Designing a minibinder against a fibronectin type-III domain protein

The target, a fibronectin type-III domain-containing protein from a Gemmatimonadaceae bacterium: MRPLVALALMIFAAPSLNGQQPPAHASQLRAVVPVNAVRNPPYLRANEILGRRMPGAQPRVRFEWEHVPGATSYVLTGQWTNNQSWAVRSFEYRVTNRNATSWRANRVTFDVMLAHGSHSWKLVAIFGPGDAGDFQNPAQVSFDIRDR

The starting binder, 93 residues long: MSKDEFELKFFEEKGKPPKYEIKIKGKGKSLKVTVEPDPKKLKKLNKLEKEDREQKIQQLANRVLFVFDDYLIGKITEEEFKEYVKELVKEEL

Backbone model:
Amino acid sequence: MRPLVALALMIFAAPSLNGQQPPAHASQLRAVVPVNAVRNPPYLRANEILGRRMPGAQPRVRFEWEHVPGATSYVLTGQWTNNQSWAVRSFEYRVTNRNATSWRANRVTFDVMLAHGSHSWKLVAIFGPGDAGDFQNPAQVSFDIRDR
Amino acid sequence: MSKDEFELKFFEEKGKPPKYEIKIKGKGKSLKVTVEPDPKKLKKLNKLEKEDREQKIQQLANRVLFVFDDYLIGKITEEEFKEYVKELVKEEL
């Protein structure tokens, strides 16, 4: 296995998910684009799985969403702010039926160990190369993880 | 390039046990941690698709960087940080 260099400050939401703003203004033509098609899960939930009181503990958080028929993977991106140091880090995970915590016909879960602090996470469905849900309308969740 | 960096290298030489070398840099600090892989877990890791393997390494990197911030603000010592990194590697890889 070759070494992997990861620059945490460079791991953001994938830029390829950003370029899809349609020119909805024109006029009058029909501005009907399938922008409102439900191609992302309708929402993203996050629940802390019972944590523990260990020093340096990173609580397990279960992300959960409704599986979108035809999706082959999901891009889950997040931003974390450390409330003490004000460090900001971004994360990206590709969730597939091979690495999901569970992957069922109607429901997908994905567990991630997260630090205490402020979190904002987004989810977009992927159907194939260049075929994704509307990145302007991701499923989203924001939450704080407190050090108890 | 940037100040915060996580790097994982794998070394394998004939006649020596394999090892991971993890380098973490940021805010004027630079640390190196060496961990000997579990042979069974290493074999399993090498059988993963490239993308799945990279995501496991990225999960490890994220977890290490969470703890690195605690080291930078003085909540834990360098020795405590290194021991925690070793535990994270054993858990994730």

The site centres on the target's strand residues Trp80, Arg89, Phe91 and Tyr93, bordered by loops carrying Gln58 and Met113 to Ala115. The binder meets it mainly through helix 2. All structures here are computer models, and every effect on binding is predicted from them rather than measured. Each step alters the parent sequence, meaning the best binder so far.

1. Q: The binder's Ile57, in helix 2, has no steady target contact. What does I57V do? A: Predicted affinity is about the same. The pose shifts, but valine also makes no lasting contact, so the missing methyl group seems to matter little. The parent sequence stays.

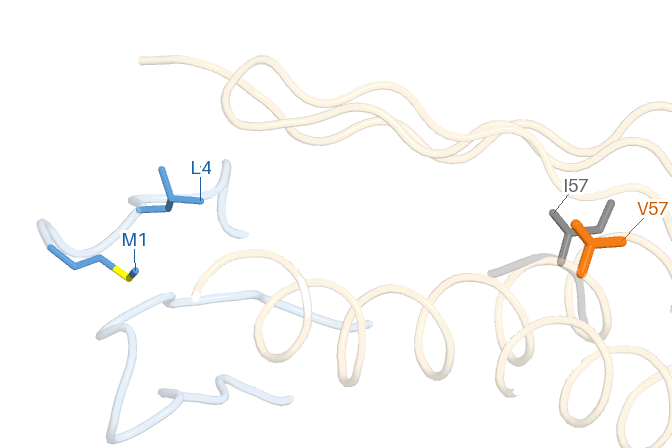
I57V near target Met1 and Leu4, with the old side chain gray, the new one orange and target residues blue. In every panel, a dashed line is a polar contact in that particular model; the text counts only contacts that most of the models share.

2. Q: Glu5, in the binder's first strand, has no consistent partner on the target. What follows from reversing its charge with E5K? A: Predicted affinity is higher, and E5K joins the parent sequence. The pose moves and lysine grazes target Met10, too faint a contact to explain the gain.

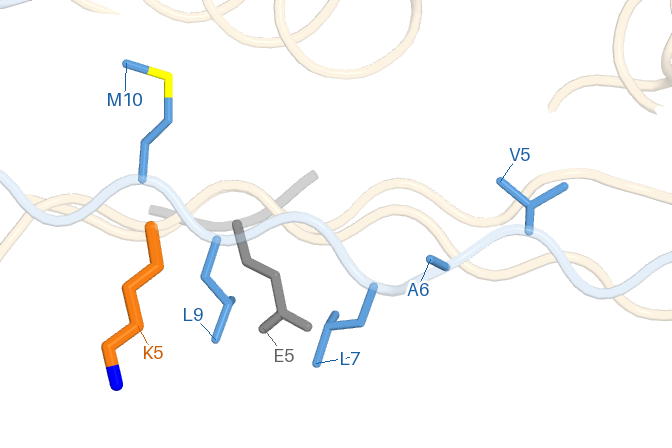
E5K with target Leu7, Leu9 and Met10.

3. Q: Phe66, in binder helix 2, packs against target Gln58, Trp80, Phe91, Leu114 and Ala115. How does F66Y fare? A: It is dropped, with lower predicted affinity. In a shifted pose, tyrosine keeps all those contacts except Gln58. Its hydroxyl probably suits this largely hydrophobic pocket poorly.

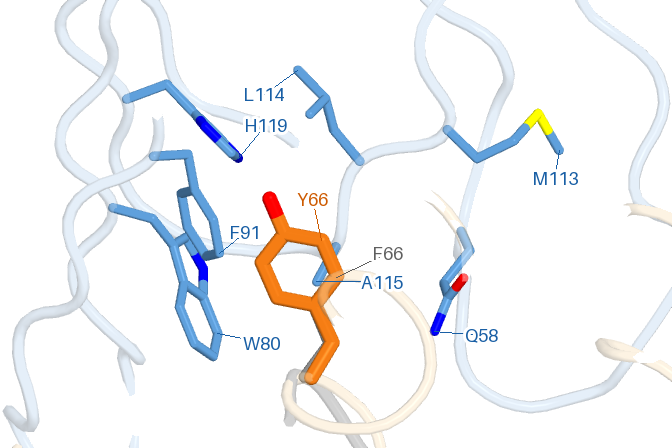
F66Y among target Gln58, Trp80, Phe91, Leu114 and Ala115.

4. Q: On the same helix, Asn62 rests on target Phe91 and hydrogen-bonds to Tyr93. What happens with N62E? A: Predicted affinity is lower, so asparagine stays. Glutamate touches target Phe12 and Phe91 but loses the Tyr93 bond, and new contacts between binder strand 1 and the target's N-terminal stretch do not compensate. A short, neutral amide likely fits better beside these rings.

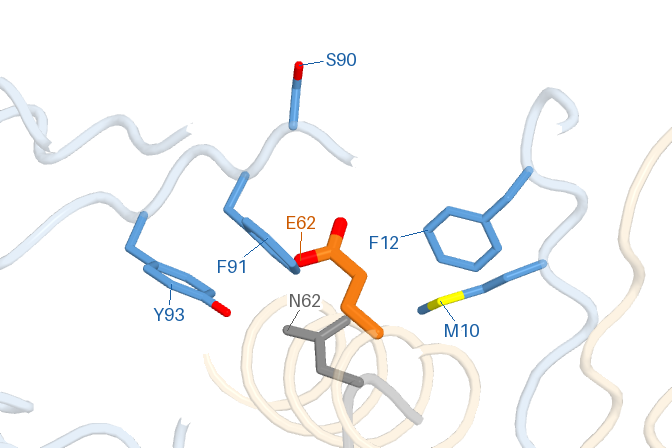
N62E with target Phe12, Phe91 and Tyr93.

5. Q: The binder's loop residue Lys75 forms a salt bridge with target Asp147. What is the effect of K75V? A: Predicted affinity hardly moves, and the parent sequence stands. Valine only brushes target Gln84, while binder Asp70 gains a hydrogen bond to target Asn82. The bridge may be worth little, or the new bond may offset its loss.

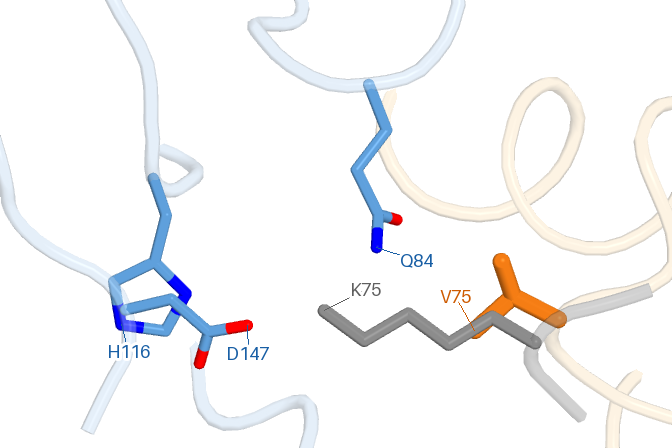
K75V with target Gln84, His116 and Asp147.

6. Q: Glu92, in binder helix 3, lightly touches target Met113. What does E92H bring? A: Lower predicted affinity, so it is discarded. The pose changes and histidine finds no steady partner. So light a contact explains little, and the negative charge may be what counts.

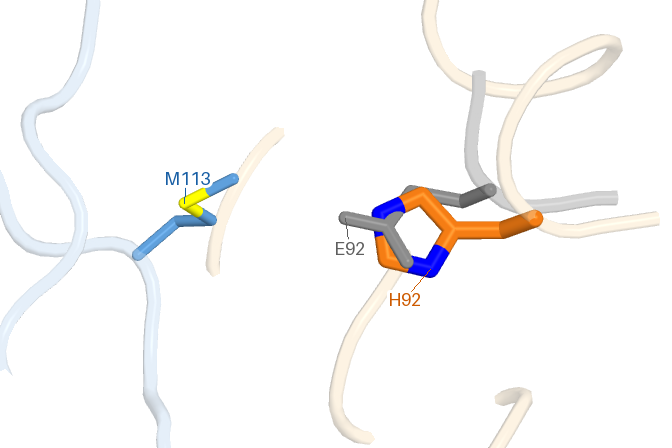
E92H beside target Met113.

7. Q: Arg63, in binder helix 2, packs on target Gln58 and Met113 and hydrogen-bonds to Gln58 through both side chain and backbone. How does R63Q compare? A: Predicted affinity is lower, and arginine remains. As the pose shifts, glutamine retains only the backbone bond and the Met113 contact. The shorter side chain probably covers too little of this surface.

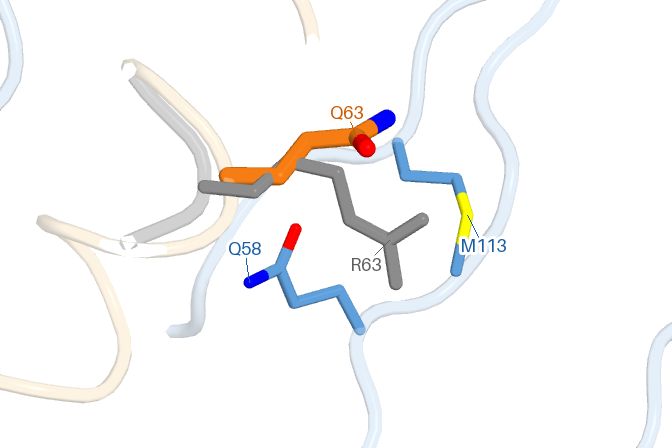
R63Q with target Gln58 and Met113.

8. Q: The binder's loop residue Glu49 grazes target Arg98, and Glu91 in helix 3 grazes target Met54. What comes of E49A/E91M? A: The pair has lower predicted affinity and is set aside. Ala49 loses contact, Met91 packs on Met54, and binder Tyr84 gains a hydrogen bond to target Gln58. Removing two acids near an arginine-rich site may hurt, but neither substitution is tested alone.

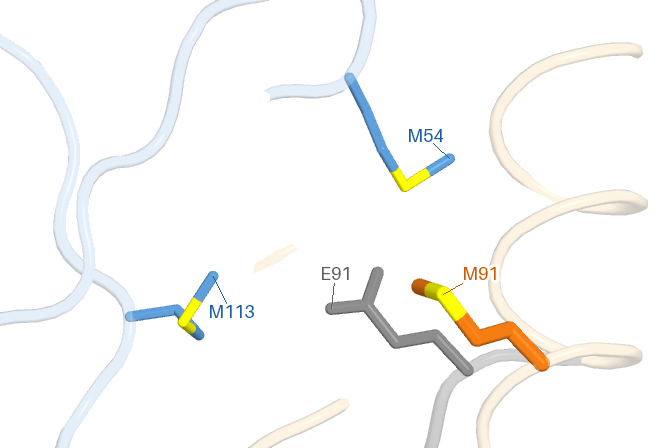
E91M with target Met54 and Met113.

9. Q: Glu12, in a binder loop, just reaches target Pro3. What about the bulkier E12W? A: Predicted affinity is lower, and the parent sequence is unchanged. Tryptophan packs on Pro3 in an altered pose, so the local contacts do not account for the loss.

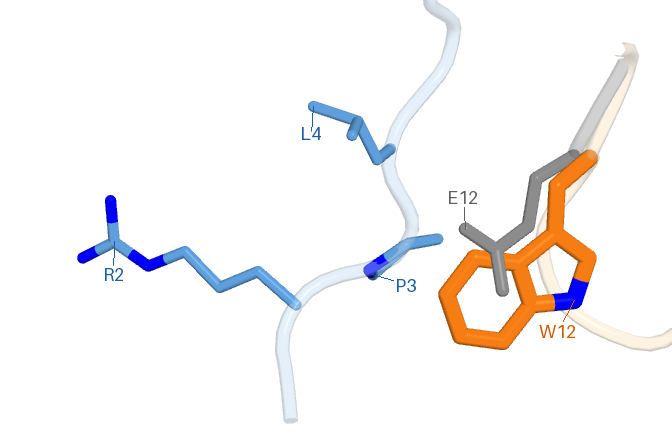
E12W near target Arg2, Pro3 and Leu4, with the old binder laid onto the new pose.

10. Q: Leu65, in binder helix 2, lies against target Phe12 and Arg89. What does L65D do? A: Predicted affinity is essentially level, so leucine stays. Aspartate packs on Arg89 and forms a salt bridge with it, but the pose shifts and binder Asp4 loses its own bridge to that arginine. One ion pair apparently just replaces another.

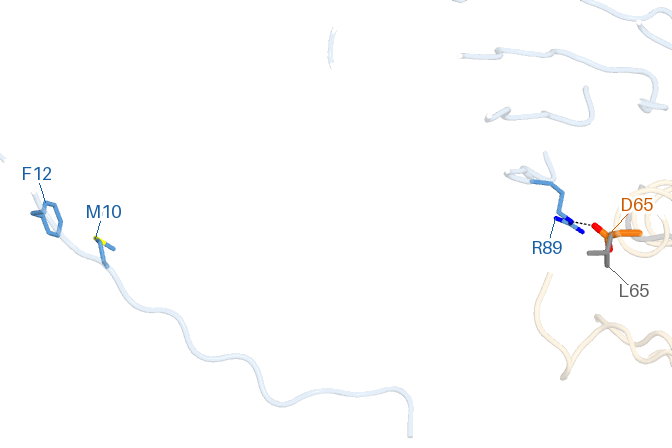
L65D with target Met10, Phe12 and Arg89.

11. Q: In helix 2, the binder's Gln58 packs on target Met10, while Phe66 sits against target Gln58 and the Trp80 pocket. How does Q58K/F66M fare? A: Predicted affinity is higher, and both substitutions enter the parent sequence. Lys58 hydrogen-bonds to the backbone of target Glu92 and lies along Tyr93. Met66 keeps target Trp80, Phe91, Leu114 and Ala115, and binder Asp70 gains a bond to target Asn82. Either the lysine's reach or the methionine's flexibility could be responsible.

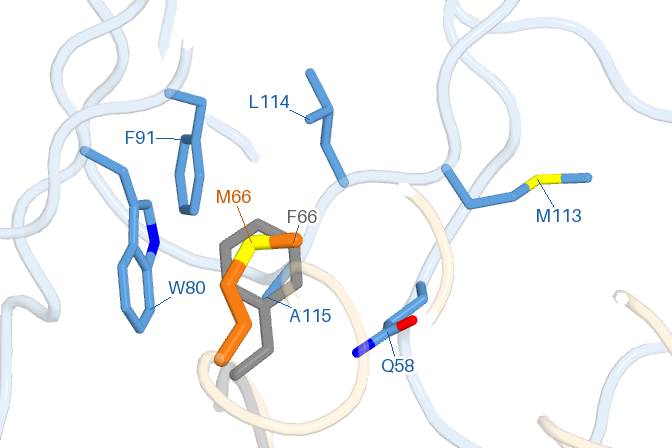
F66M among target Trp80, Phe91, Leu114 and Ala115.

12. Q: The binder's Met66 now touches target Trp80, Phe91, Leu114 and Ala115. What happens with M66V? A: Predicted affinity is much lower, so methionine stays. Valine reaches only Trp80 and Ala115. Binder Asp69 also loses contact with Trp80, and Asp70 its bond to target His116. A short, branched side chain likely underfills the pocket, and it is less suited to a helix.

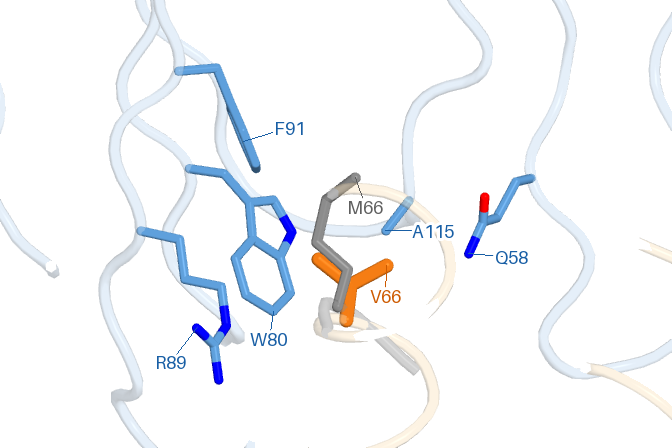
M66V with target Trp80, Phe91 and Ala115, the old binder overlaid on the new pose.

13. Q: Binder Glu92 still makes only glancing contact with target Met113. What is the result of E92K? A: Far lower predicted affinity, and the substitution is dropped. Lysine has no steady contact, though binder Val67 and Tyr84 pick up target Gln58. With histidine costly and lysine more so, this position appears to prefer a negative charge.

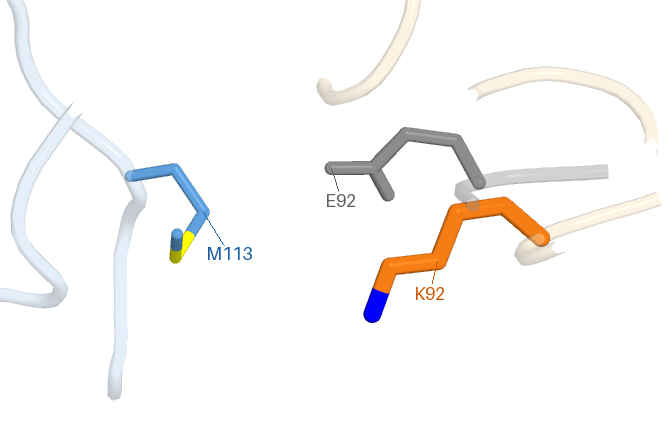
E92K beside target Met113.

14. Q: Gln55, in binder helix 2, packs on target Tyr93 and hydrogen-bonds to the backbone of Arg94. How does Q55Y compare? A: Predicted affinity is much lower, and glutamine is kept. Tyrosine touches target Tyr93, Asn99 and Phe110, but the backbone bond disappears and binder Lys58 comes off Tyr93. Extra packing seems a poor trade for a well-placed amide.

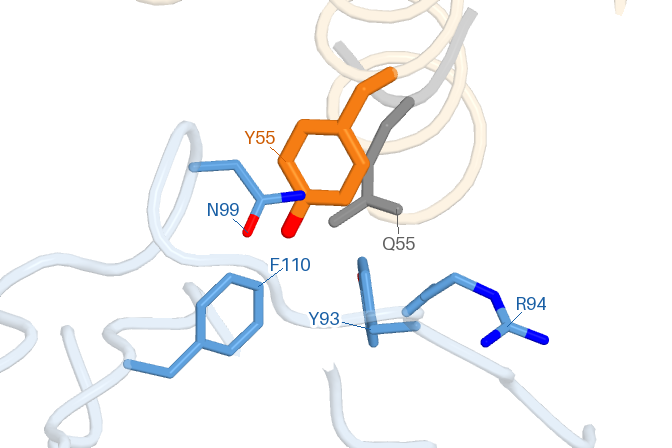
Q55Y with target Tyr93, Arg94, Asn99 and Phe110.

15. Q: The binder's Arg63 still bonds to target Gln58 and packs on it and Met113. What does R63Y do? A: Predicted affinity is higher, making this the parent sequence. Tyrosine gives up Gln58 and lies across target Met113, Leu114 and Ala115, a hydrophobic loop that plausibly suits a ring better than arginine or glutamine. Binder Glu92 gains a salt bridge with target Arg60, consistent with the preference for an acid there. Binder Asp69 trades target Trp80 and Arg89 for hydrogen bonds to Asn82 and Ser85.

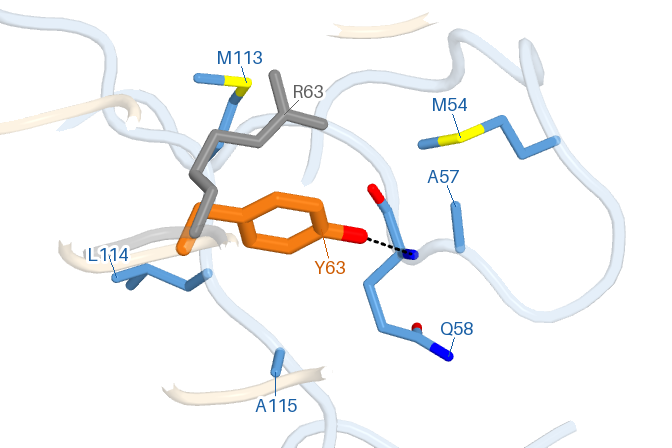
R63Y with target Gln58, Met113, Leu114 and Ala115, the old binder overlaid on the new pose.

16. Q: Phe11, in binder strand 1, has no steady target contact, and Met66 occupies the target's Trp80 pocket. What comes of F11Y/M66F? A: Predicted affinity is far lower, and neither is kept. Tyr11 stays out of contact, while Phe66 adds target Gln58 to the pocket contacts. The pose shifts and binder Asp69 returns to its earlier partners. Binder Tyr63 loses target Leu114 and Ala115, and Leu65 loses a backbone bond to target Arg89. The rings at 63 and 66 may compete for space, though F11Y could also contribute.

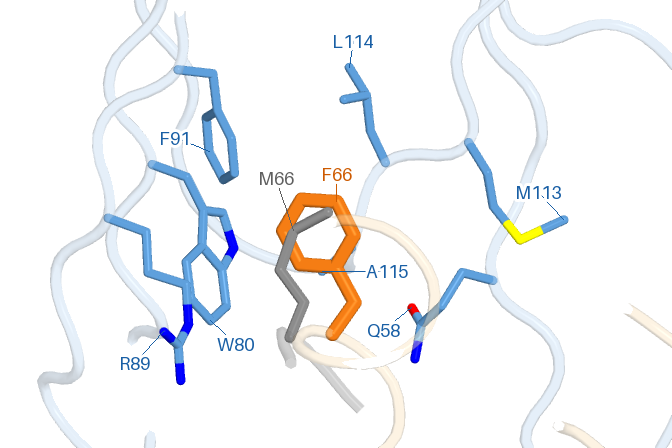
M66F among target Gln58, Trp80, Phe91, Leu114 and Ala115.

17. Q: Leu8, in binder strand 1, makes no lasting target contact, while Leu65 packs on target Arg89 and bonds to it through the backbone. How does L8E/L65I fare? A: The parent sequence stands, as predicted affinity is lower. In the shifted pose Glu8 has no steady partner, and Ile65 keeps the packing without the bond. That loss could matter, as could a charge disturbing the binder's fold, but the two cannot be separated.

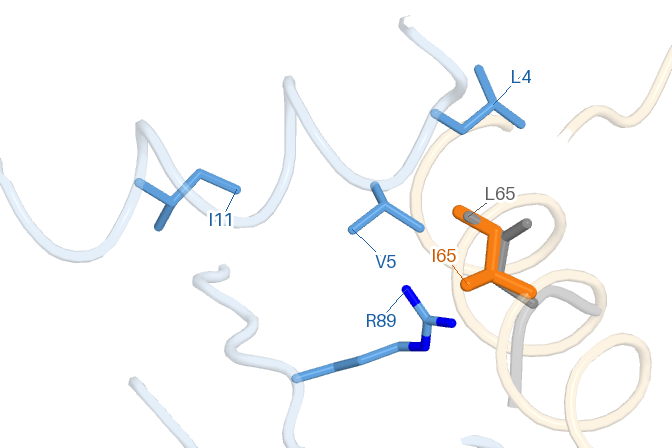
L65I with target Ile11 and Arg89.

The best design comes from step 15 and carries E5K/Q58K/R63Y/F66M. Its modelled interface is confident, and its predicted affinity is far higher than the starting binder's.

Final sequence: MSKDKFELKFFEEKGKPPKYEIKIKGKGKSLKVTVEPDPKKLKKLNKLEKEDREQKIKQLANYVLMVFDDYLIGKITEEEFKEYVKELVKEEL

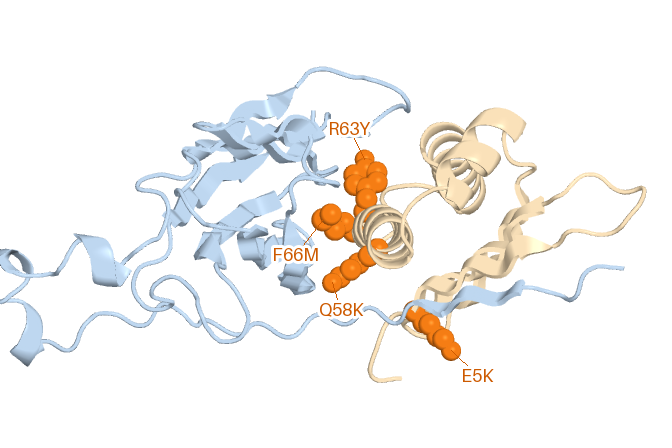
The final complex, with the target pale blue, the binder pale orange and side chains that differ from the start as orange spheres.

The predictions favor a binder whose helix 2 covers the target's hydrophobic patch. Binder position 66 needs a long, nonpolar side chain against target Trp80, Phe91, Leu114 and Ala115, with methionine in the best design. Position 63 does best with tyrosine across target Met113 to Ala115. Along the target strand, the models favor binder amides at 55 and 62, which bond to the Arg94 backbone and Tyr93 respectively. Lysine at 58 adds a backbone bond there, although its benefit is never separated from that of Met66.

At the rim, the predictions favor glutamate at binder position 92, facing target Arg60, and lysine at 5 for reasons the contacts leave unclear. Positions 57, 65 and 75 each tolerate a substitution. The models argue against valine or tyrosine at 66, glutamine at 63, glutamate at 62, tyrosine at 55, tryptophan at 12, and histidine or lysine at 92.